# Mutating a nanobody against a Burkholderia DUF1902 protein

The target is a DUF1902 domain-containing protein from the Burkholderia cepacia complex.

Target sequence: MGHDRASLVKVTIKREDGMLFAKSADLEGLFVCAATNEQLSKRLMQAIAKLASFTSGVEVRVDPVLEGGATASDRPIDKFIVHYAAA

Starting nanobody, numbered sequentially rather than by an antibody scheme: QVQLVETGGGLVQPGGSLRLSCAASGFTFSKSHMGWARQVPGKGLEWVSYIDIDGDPWYQDSVKGRFTISRDNAKSTVYLQMNSLKPEDTAVYYCATFRLDPYTKEPKISWGQGTQVTVSS

All structures and effects described here are computed predictions, and no binding has been measured.

## Step 1: Y50→I/D54→S

Both mutations fall in the nanobody's CDR2. Y50 lies against target residues M19, C33, A34, A35 and R43 and hydrogen-bonds to the A35 backbone, while D54 forms a salt bridge with the target's K50.

The double mutant is predicted to bind far worse than the starting design, which remains the incumbent, the best design so far. No reliable binding geometry emerges. Losing a broad aromatic surface or a charge pair could each be costly, and this step cannot separate them.

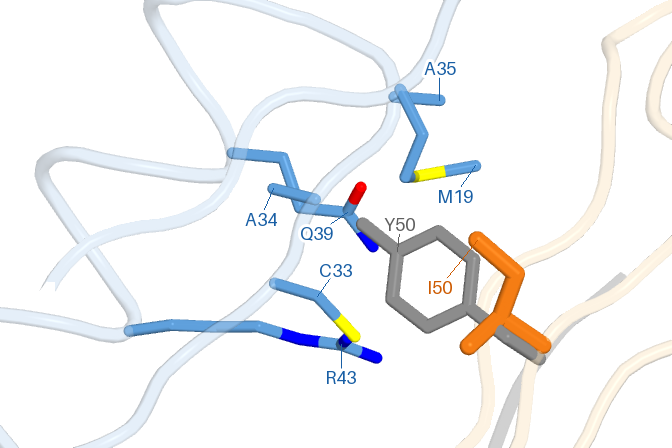
Y50→I, with the old side chain in gray, the new one in orange, and target residues including M19, C33, A35 and R43 in blue. Here and below, any dashes link polar atoms that lie close in one sampled model; the discussion ignores those that don't recur across predictions.

## Step 2: E106→Y

E106, in CDR3, pairs its negative charge with the target's K14 and K23. Tyrosine here is expected to hurt, and the mutation is dropped. The modelled complex is too uncertain to show new contacts, but a neutral ring is plausibly a poorer partner for these lysines.

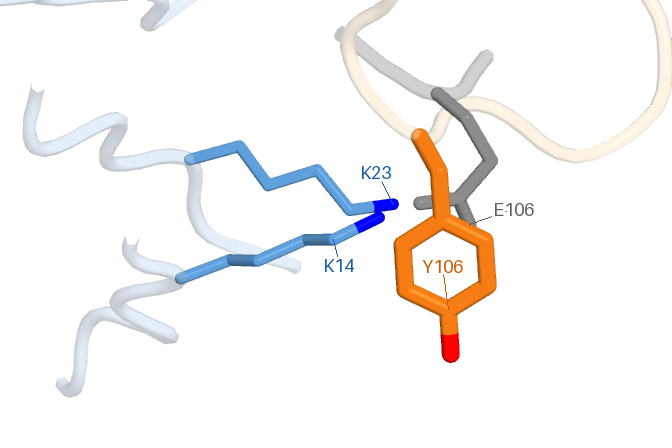
E106→Y beside target residues K14 and K23.

## Step 3: Y50→R

This time Y50 changes alone, giving up the ring that spans the target's M19, C33 to A35, and R43. Arginine is predicted to diminish binding, so tyrosine stays. The mutant cannot be placed with confidence. A positive charge may be ill suited to a largely nonpolar patch bordered by the target's own R43.

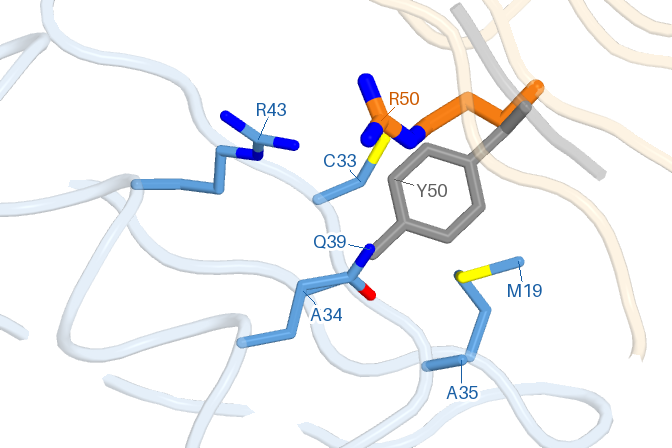
Y50→R with target residues M19, C33, A34, A35, Q39 and R43.

## Step 4: P57→Q

The backbone of P57, in CDR2, forms a hydrogen bond with R43 on a target helix. The change to glutamine is predicted to be harmful and is not kept.

There is no dependable structure to inspect. Glutamine has the same backbone carbonyl, so proline's advantage may be its stiffness, which could hold that group in position.

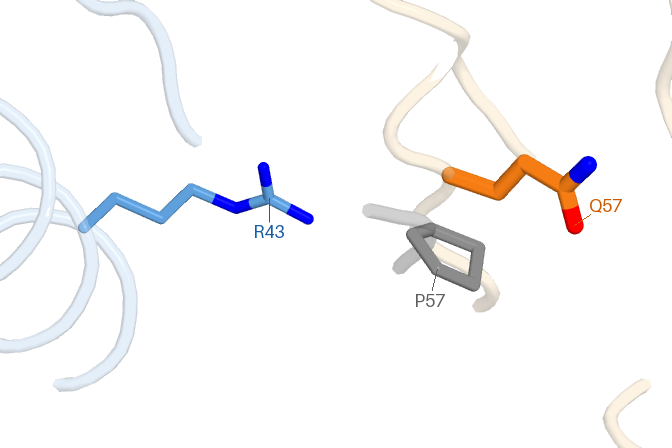
P57→Q next to the target's R43.

## Step 5: D56→W

D56, also in CDR2, engages the target's R43 through both a salt bridge and a backbone hydrogen bond. Tryptophan is predicted to boost binding, and this design becomes the incumbent.

W56 keeps the backbone bond and rests against the target's Q46, while the nanobody's I109 gains contact with target D17. The added packing may outweigh the lost charge pair, especially as the nanobody's D52 already supplies a counter-charge to R43.

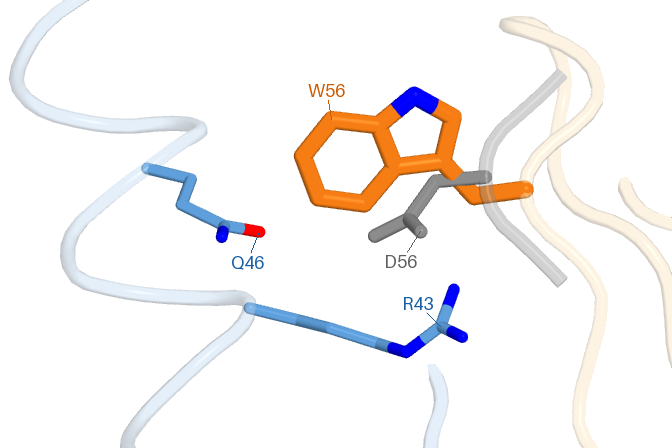
D56→W with target residues R43 and Q46.

## Step 6: D52→W

The same substitution now comes at D52, the CDR2 aspartate that still forms a salt bridge with the target's R43. It is expected to hurt badly, and the incumbent keeps D52.

The prediction settles on no clear binding mode. With D56 already gone, the mutation may leave R43 without an acidic partner, and the large ring may not fit. The same swap can have opposite effects a few residues apart.

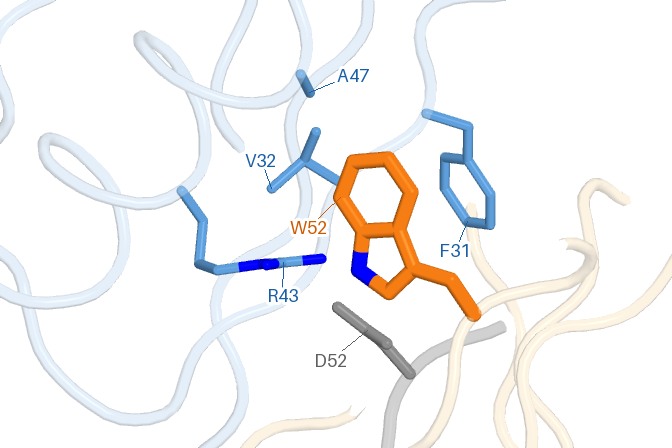
D52→W among target residues F31, V32, R43 and A47.

## Step 7: P107→M

In CDR3, P107 sits against the aromatic rings of the target's F21 and F31. The methionine variant is predicted to bind much worse and is discarded. Its position on the target is uncertain. One possibility is that a flexible chain gives up proline's rigidity without offering a ring for those aromatics to lie against.

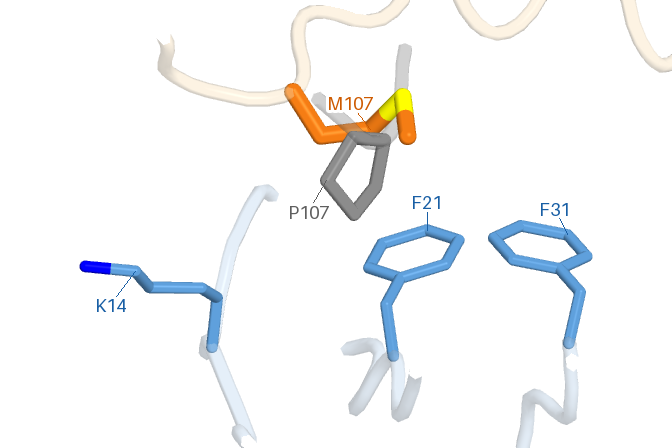
P107→M near target residues K14, F21 and F31.

## Step 8: F98→M

F98, in CDR3, covers M19, F21 and C33 on the target's strands. Methionine is expected to help, and it joins W56 in the incumbent.

M98 still touches M19 and F21 but not C33. Elsewhere, the nanobody's Y50 loses its packing against target R43, as does W56 against target Q46. These losses do not explain the gain, although a pliable nonpolar side chain might settle onto the patch with less strain.

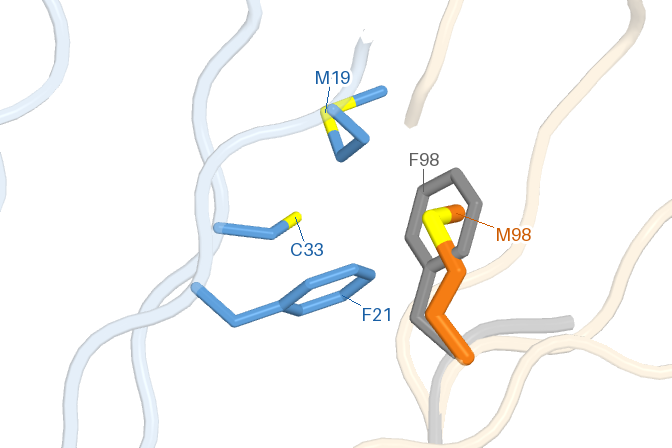
F98→M with target residues M19, F21 and C33.

## Step 9: H33→I

H33, in CDR1, hydrogen-bonds to the backbone of the target's F31 and lies against F31 and C33. Isoleucine is predicted to diminish binding sharply, so histidine is retained.

I33 touches target F31, V32 and C33, and the nanobody's W56 regains target Q46, but the hydrogen bond is gone. Covering a polar backbone group without giving it a partner probably costs more than the extra packing returns.

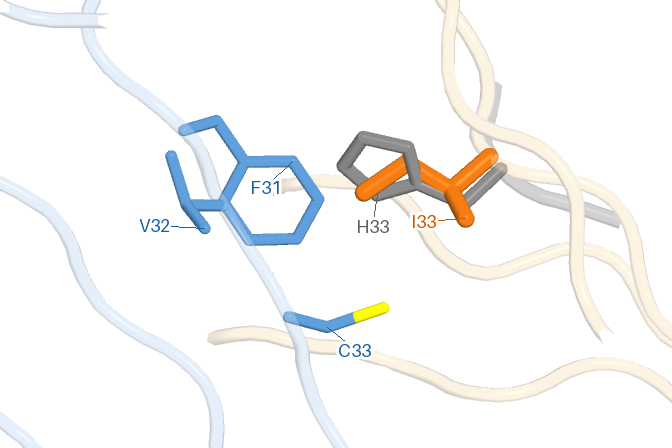
H33→I against target residues F31, V32 and C33.

## Step 10: I109→L

In the incumbent, I109 of CDR3 contacts the target's E16 and F21. Leucine is predicted to be harmless but no real improvement, and the incumbent is unchanged.

L109 keeps those contacts and adds target D17, while the nanobody's M98 reaches target C33. The isomers are alike in size and hydrophobicity, which probably makes them interchangeable here.

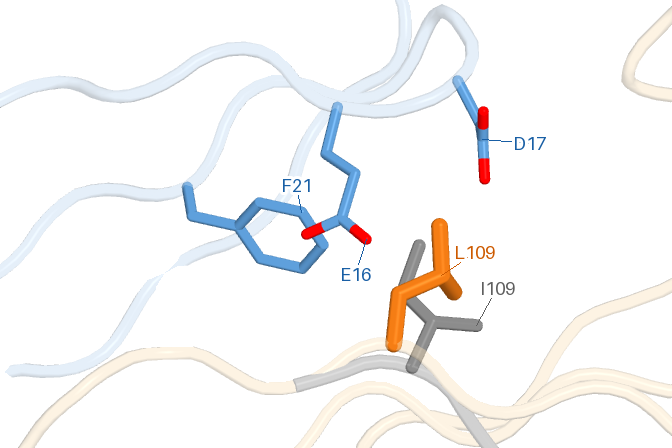
I109→L beside target residues E16, D17 and F21.

## Step 11: R99→P

R99, in CDR3, only grazes the target's F31. Proline at this position is predicted to be very harmful and is rejected.

No trustworthy complex results, and so slight a contact hardly accounts for the drop. Proline restricts the backbone and removes its amide hydrogen, so it may distort the loop that presents the neighboring M98 and L100.

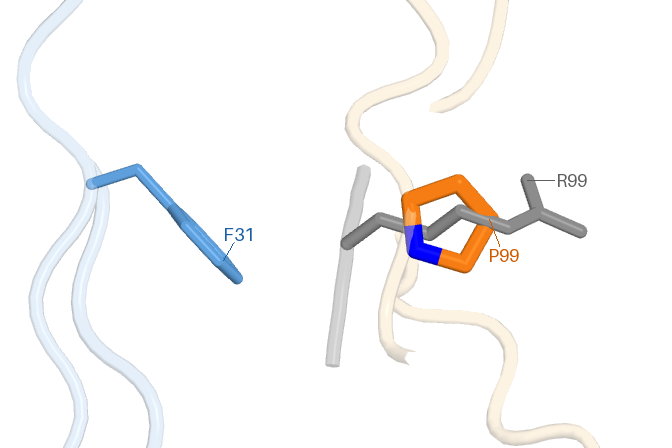
R99→P near the target's F31.

## Step 12: H33→W/E106→K

H33 bonds to the target's F31 backbone and touches F31 and C33, while E106 at this stage forms a salt bridge with target K23. Together, the mutations are expected to hurt, and neither is carried forward.

W33 spreads over target F31, V32, C33 and R43 without the hydrogen bond, and K106 finds no lasting partner. The nanobody's W56 picks up target Q46, but its Y50, P107 and I109 lose contact with target C33, F31 and E16, respectively. The missing bond, the added bulk or the reversed charge could each contribute.

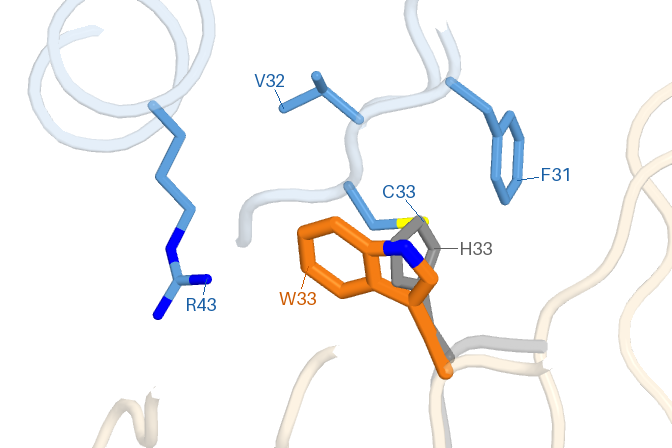
H33→W with target residues F31, V32, C33 and R43.

## Step 13: H33→Q

Glutamine now replaces the histidine that bonds to the target's F31 backbone and contacts F31 and C33. This variant is predicted to bind worse than the incumbent and is set aside.

Q33 touches only C33, though the nanobody's W56 gains packing against target R43. Glutamine can form hydrogen bonds but does not reproduce this one, which suggests that histidine's geometry matters along with its polarity.

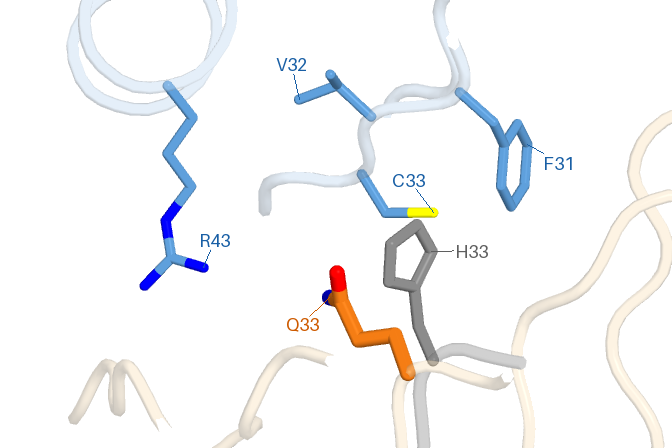
H33→Q near target residues F31, V32, C33 and R43.

## Step 14: H33→L

Leucine, close to histidine in size, takes over the place of H33 against the target's F31 and C33. The mutation is expected to hurt severely, leaving the incumbent as it is.

L33 preserves the packing but cannot bond to the F31 backbone. The nanobody's W56 gains target Q46, while in CDR3, E106 loses its salt bridge to target K23 and P107 parts from target F31. As with isoleucine, the missing hydrogen bond is the likeliest cause.

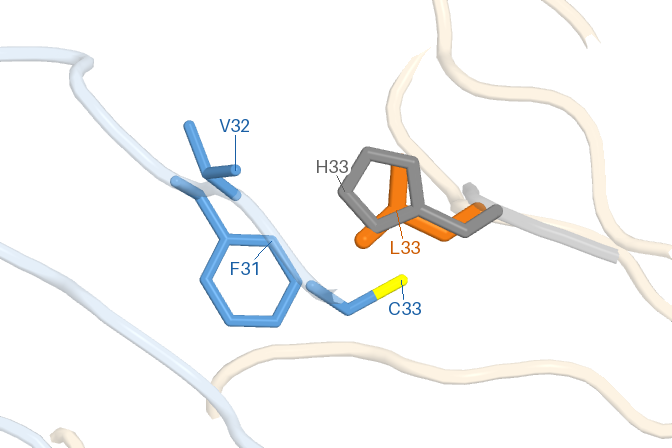
H33→L against target residues F31, V32 and C33.

## Step 15: P107→F/I109→L

Both mutations lie in CDR3, where P107 touches the target's F21 and F31, and I109 its E16 and F21. The pair is predicted to be helpful, and both enter the incumbent.

F107 extends across target K14, F21, A22, K23 and F31, and L109 adds target D17. The nanobody's Y50 and M98 recover contact with target R43 and C33, respectively, although E106 gives up its salt bridge to target K23.

Because I109→L alone makes little difference in step 10, the gain probably comes from F107, by itself or in concert with L109. Unlike the methionine tried on an earlier incumbent, phenylalanine offers a rigid, flat face to the target's aromatic rings and the nonpolar stems of its lysines.

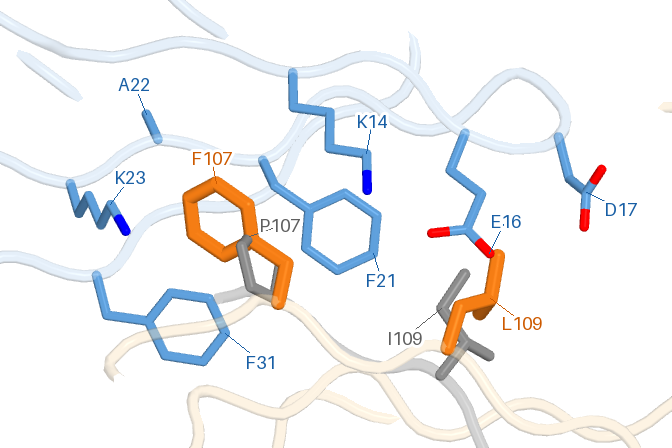
P107→F/I109→L with target residues K14, E16, D17, F21, A22, K23 and F31.

## Step 16: M98→V

M98 now lies across the target's M19, F21 and C33. Shortening it to valine is predicted to diminish binding greatly, so methionine stays.

V98 touches target F21 and F31 but loses M19 and C33, while the nanobody's W56 gains packing against target R43. A short, branched side chain apparently cannot span this patch, even though it is hydrophobic.

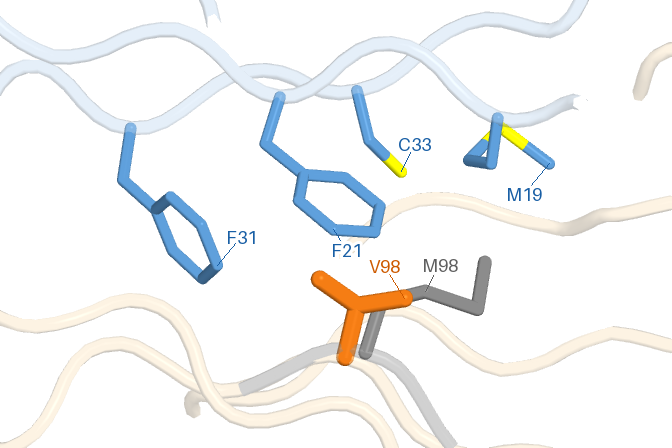
M98→V among target residues M19, F21, F31 and C33.

## Step 17: H33→L/Y50→E

H33 supplies the hydrogen bond to the target's F31 backbone, and Y50 covers target M19, C33, A34, A35 and R43. With both replaced, the nanobody is predicted to bind far worse, and the incumbent stands.

L33 touches target F31 and C33 without the bond. E50 forms a salt bridge with R43 and a hydrogen bond to the A35 backbone, but the ring's packing disappears, as does the backbone bond from the nanobody's P57 to R43. H33→L is already very harmful alone in the step 14 prediction, so the effect of E50 is unclear, except that its new polar contacts do not rescue the design.

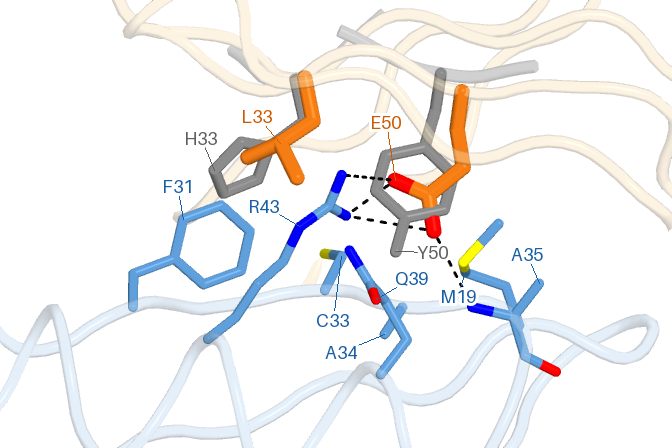
H33→L/Y50→E with target residues including M19, F31, C33, A35 and R43.

## Step 18: M98→F

This mutation restores the starting residue at position 98, where methionine contacts the target's M19, F21 and C33. The reversal is predicted to be very harmful, and M98 is kept.

F98 touches the same residues, but the nanobody's framework residue W111 loses a hydrogen bond to target D17. The rigid ring may displace its neighbors, perhaps more so with F107 and L109 present. The result agrees with the preference for methionine in step 8.

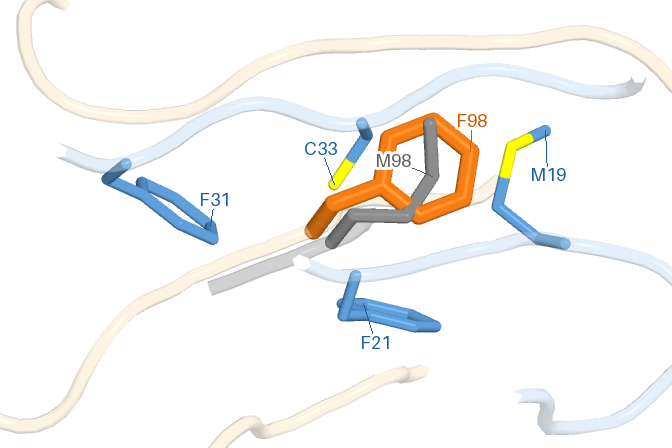
M98→F with target residues M19, F21, F31 and C33.

## The final design: D56→W/F98→M/P107→F/I109→L

The incumbent from step 15 is the best design overall. It is predicted to bind far better than the starting nanobody, and its interface is modelled with confidence.

Final sequence: QVQLVETGGGLVQPGGSLRLSCAASGFTFSKSHMGWARQVPGKGLEWVSYIDIDGWPWYQDSVKGRFTISRDNAKSTVYLQMNSLKPEDTAVYYCATMRLDPYTKEFKLSWGQGTQVTVSS

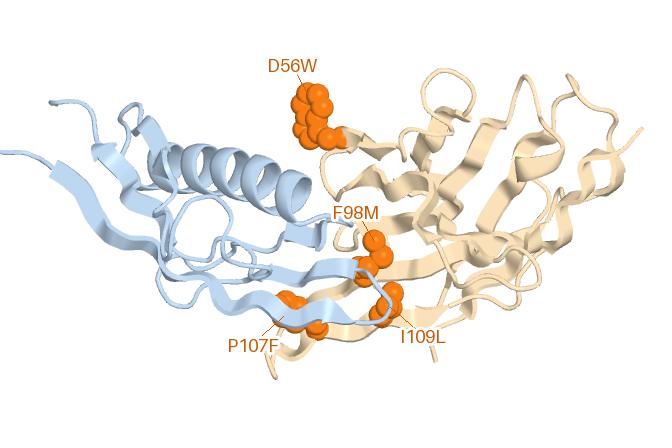
The final complex, with the target in pale blue, the nanobody in pale orange, and the side chains of W56, M98, F107 and L109 as orange spheres.

## What this target wants from a binder

The predictions favor a binder that covers the target's nonpolar patch of M19, F21, F31 and C33 with side chains of the appropriate shape. On this nanobody, that means tyrosine at 50, a long and flexible methionine at 98, and an aromatic ring at 107. Position 109 appears to accept either leucine or isoleucine.

They also favor well-placed polar groups. The nanobody's H33 bonds to the target's F31 backbone, which none of its tested replacements does. Target R43 is met by the acidic D52 and the backbones of W56 and P57, and position 56 does better with tryptophan than with another acid. The binder's D54 pairs with target K50, and its framework residues W47 and W111 bond to target D17, though none of these is tested alone.

The changes to avoid, according to the predictions, are trading the H33 hydrogen bond for more packing, removing the ring at 50, putting bulk in place of the charge at 52, and using valine or phenylalanine at 98 or methionine at 107. Glutamate remains the safer choice at 106, even though its salt bridges are absent from the final model. Removing proline at 57 or adding it at 99 is also disfavored, probably because the shape of a loop determines how its side chains meet the target.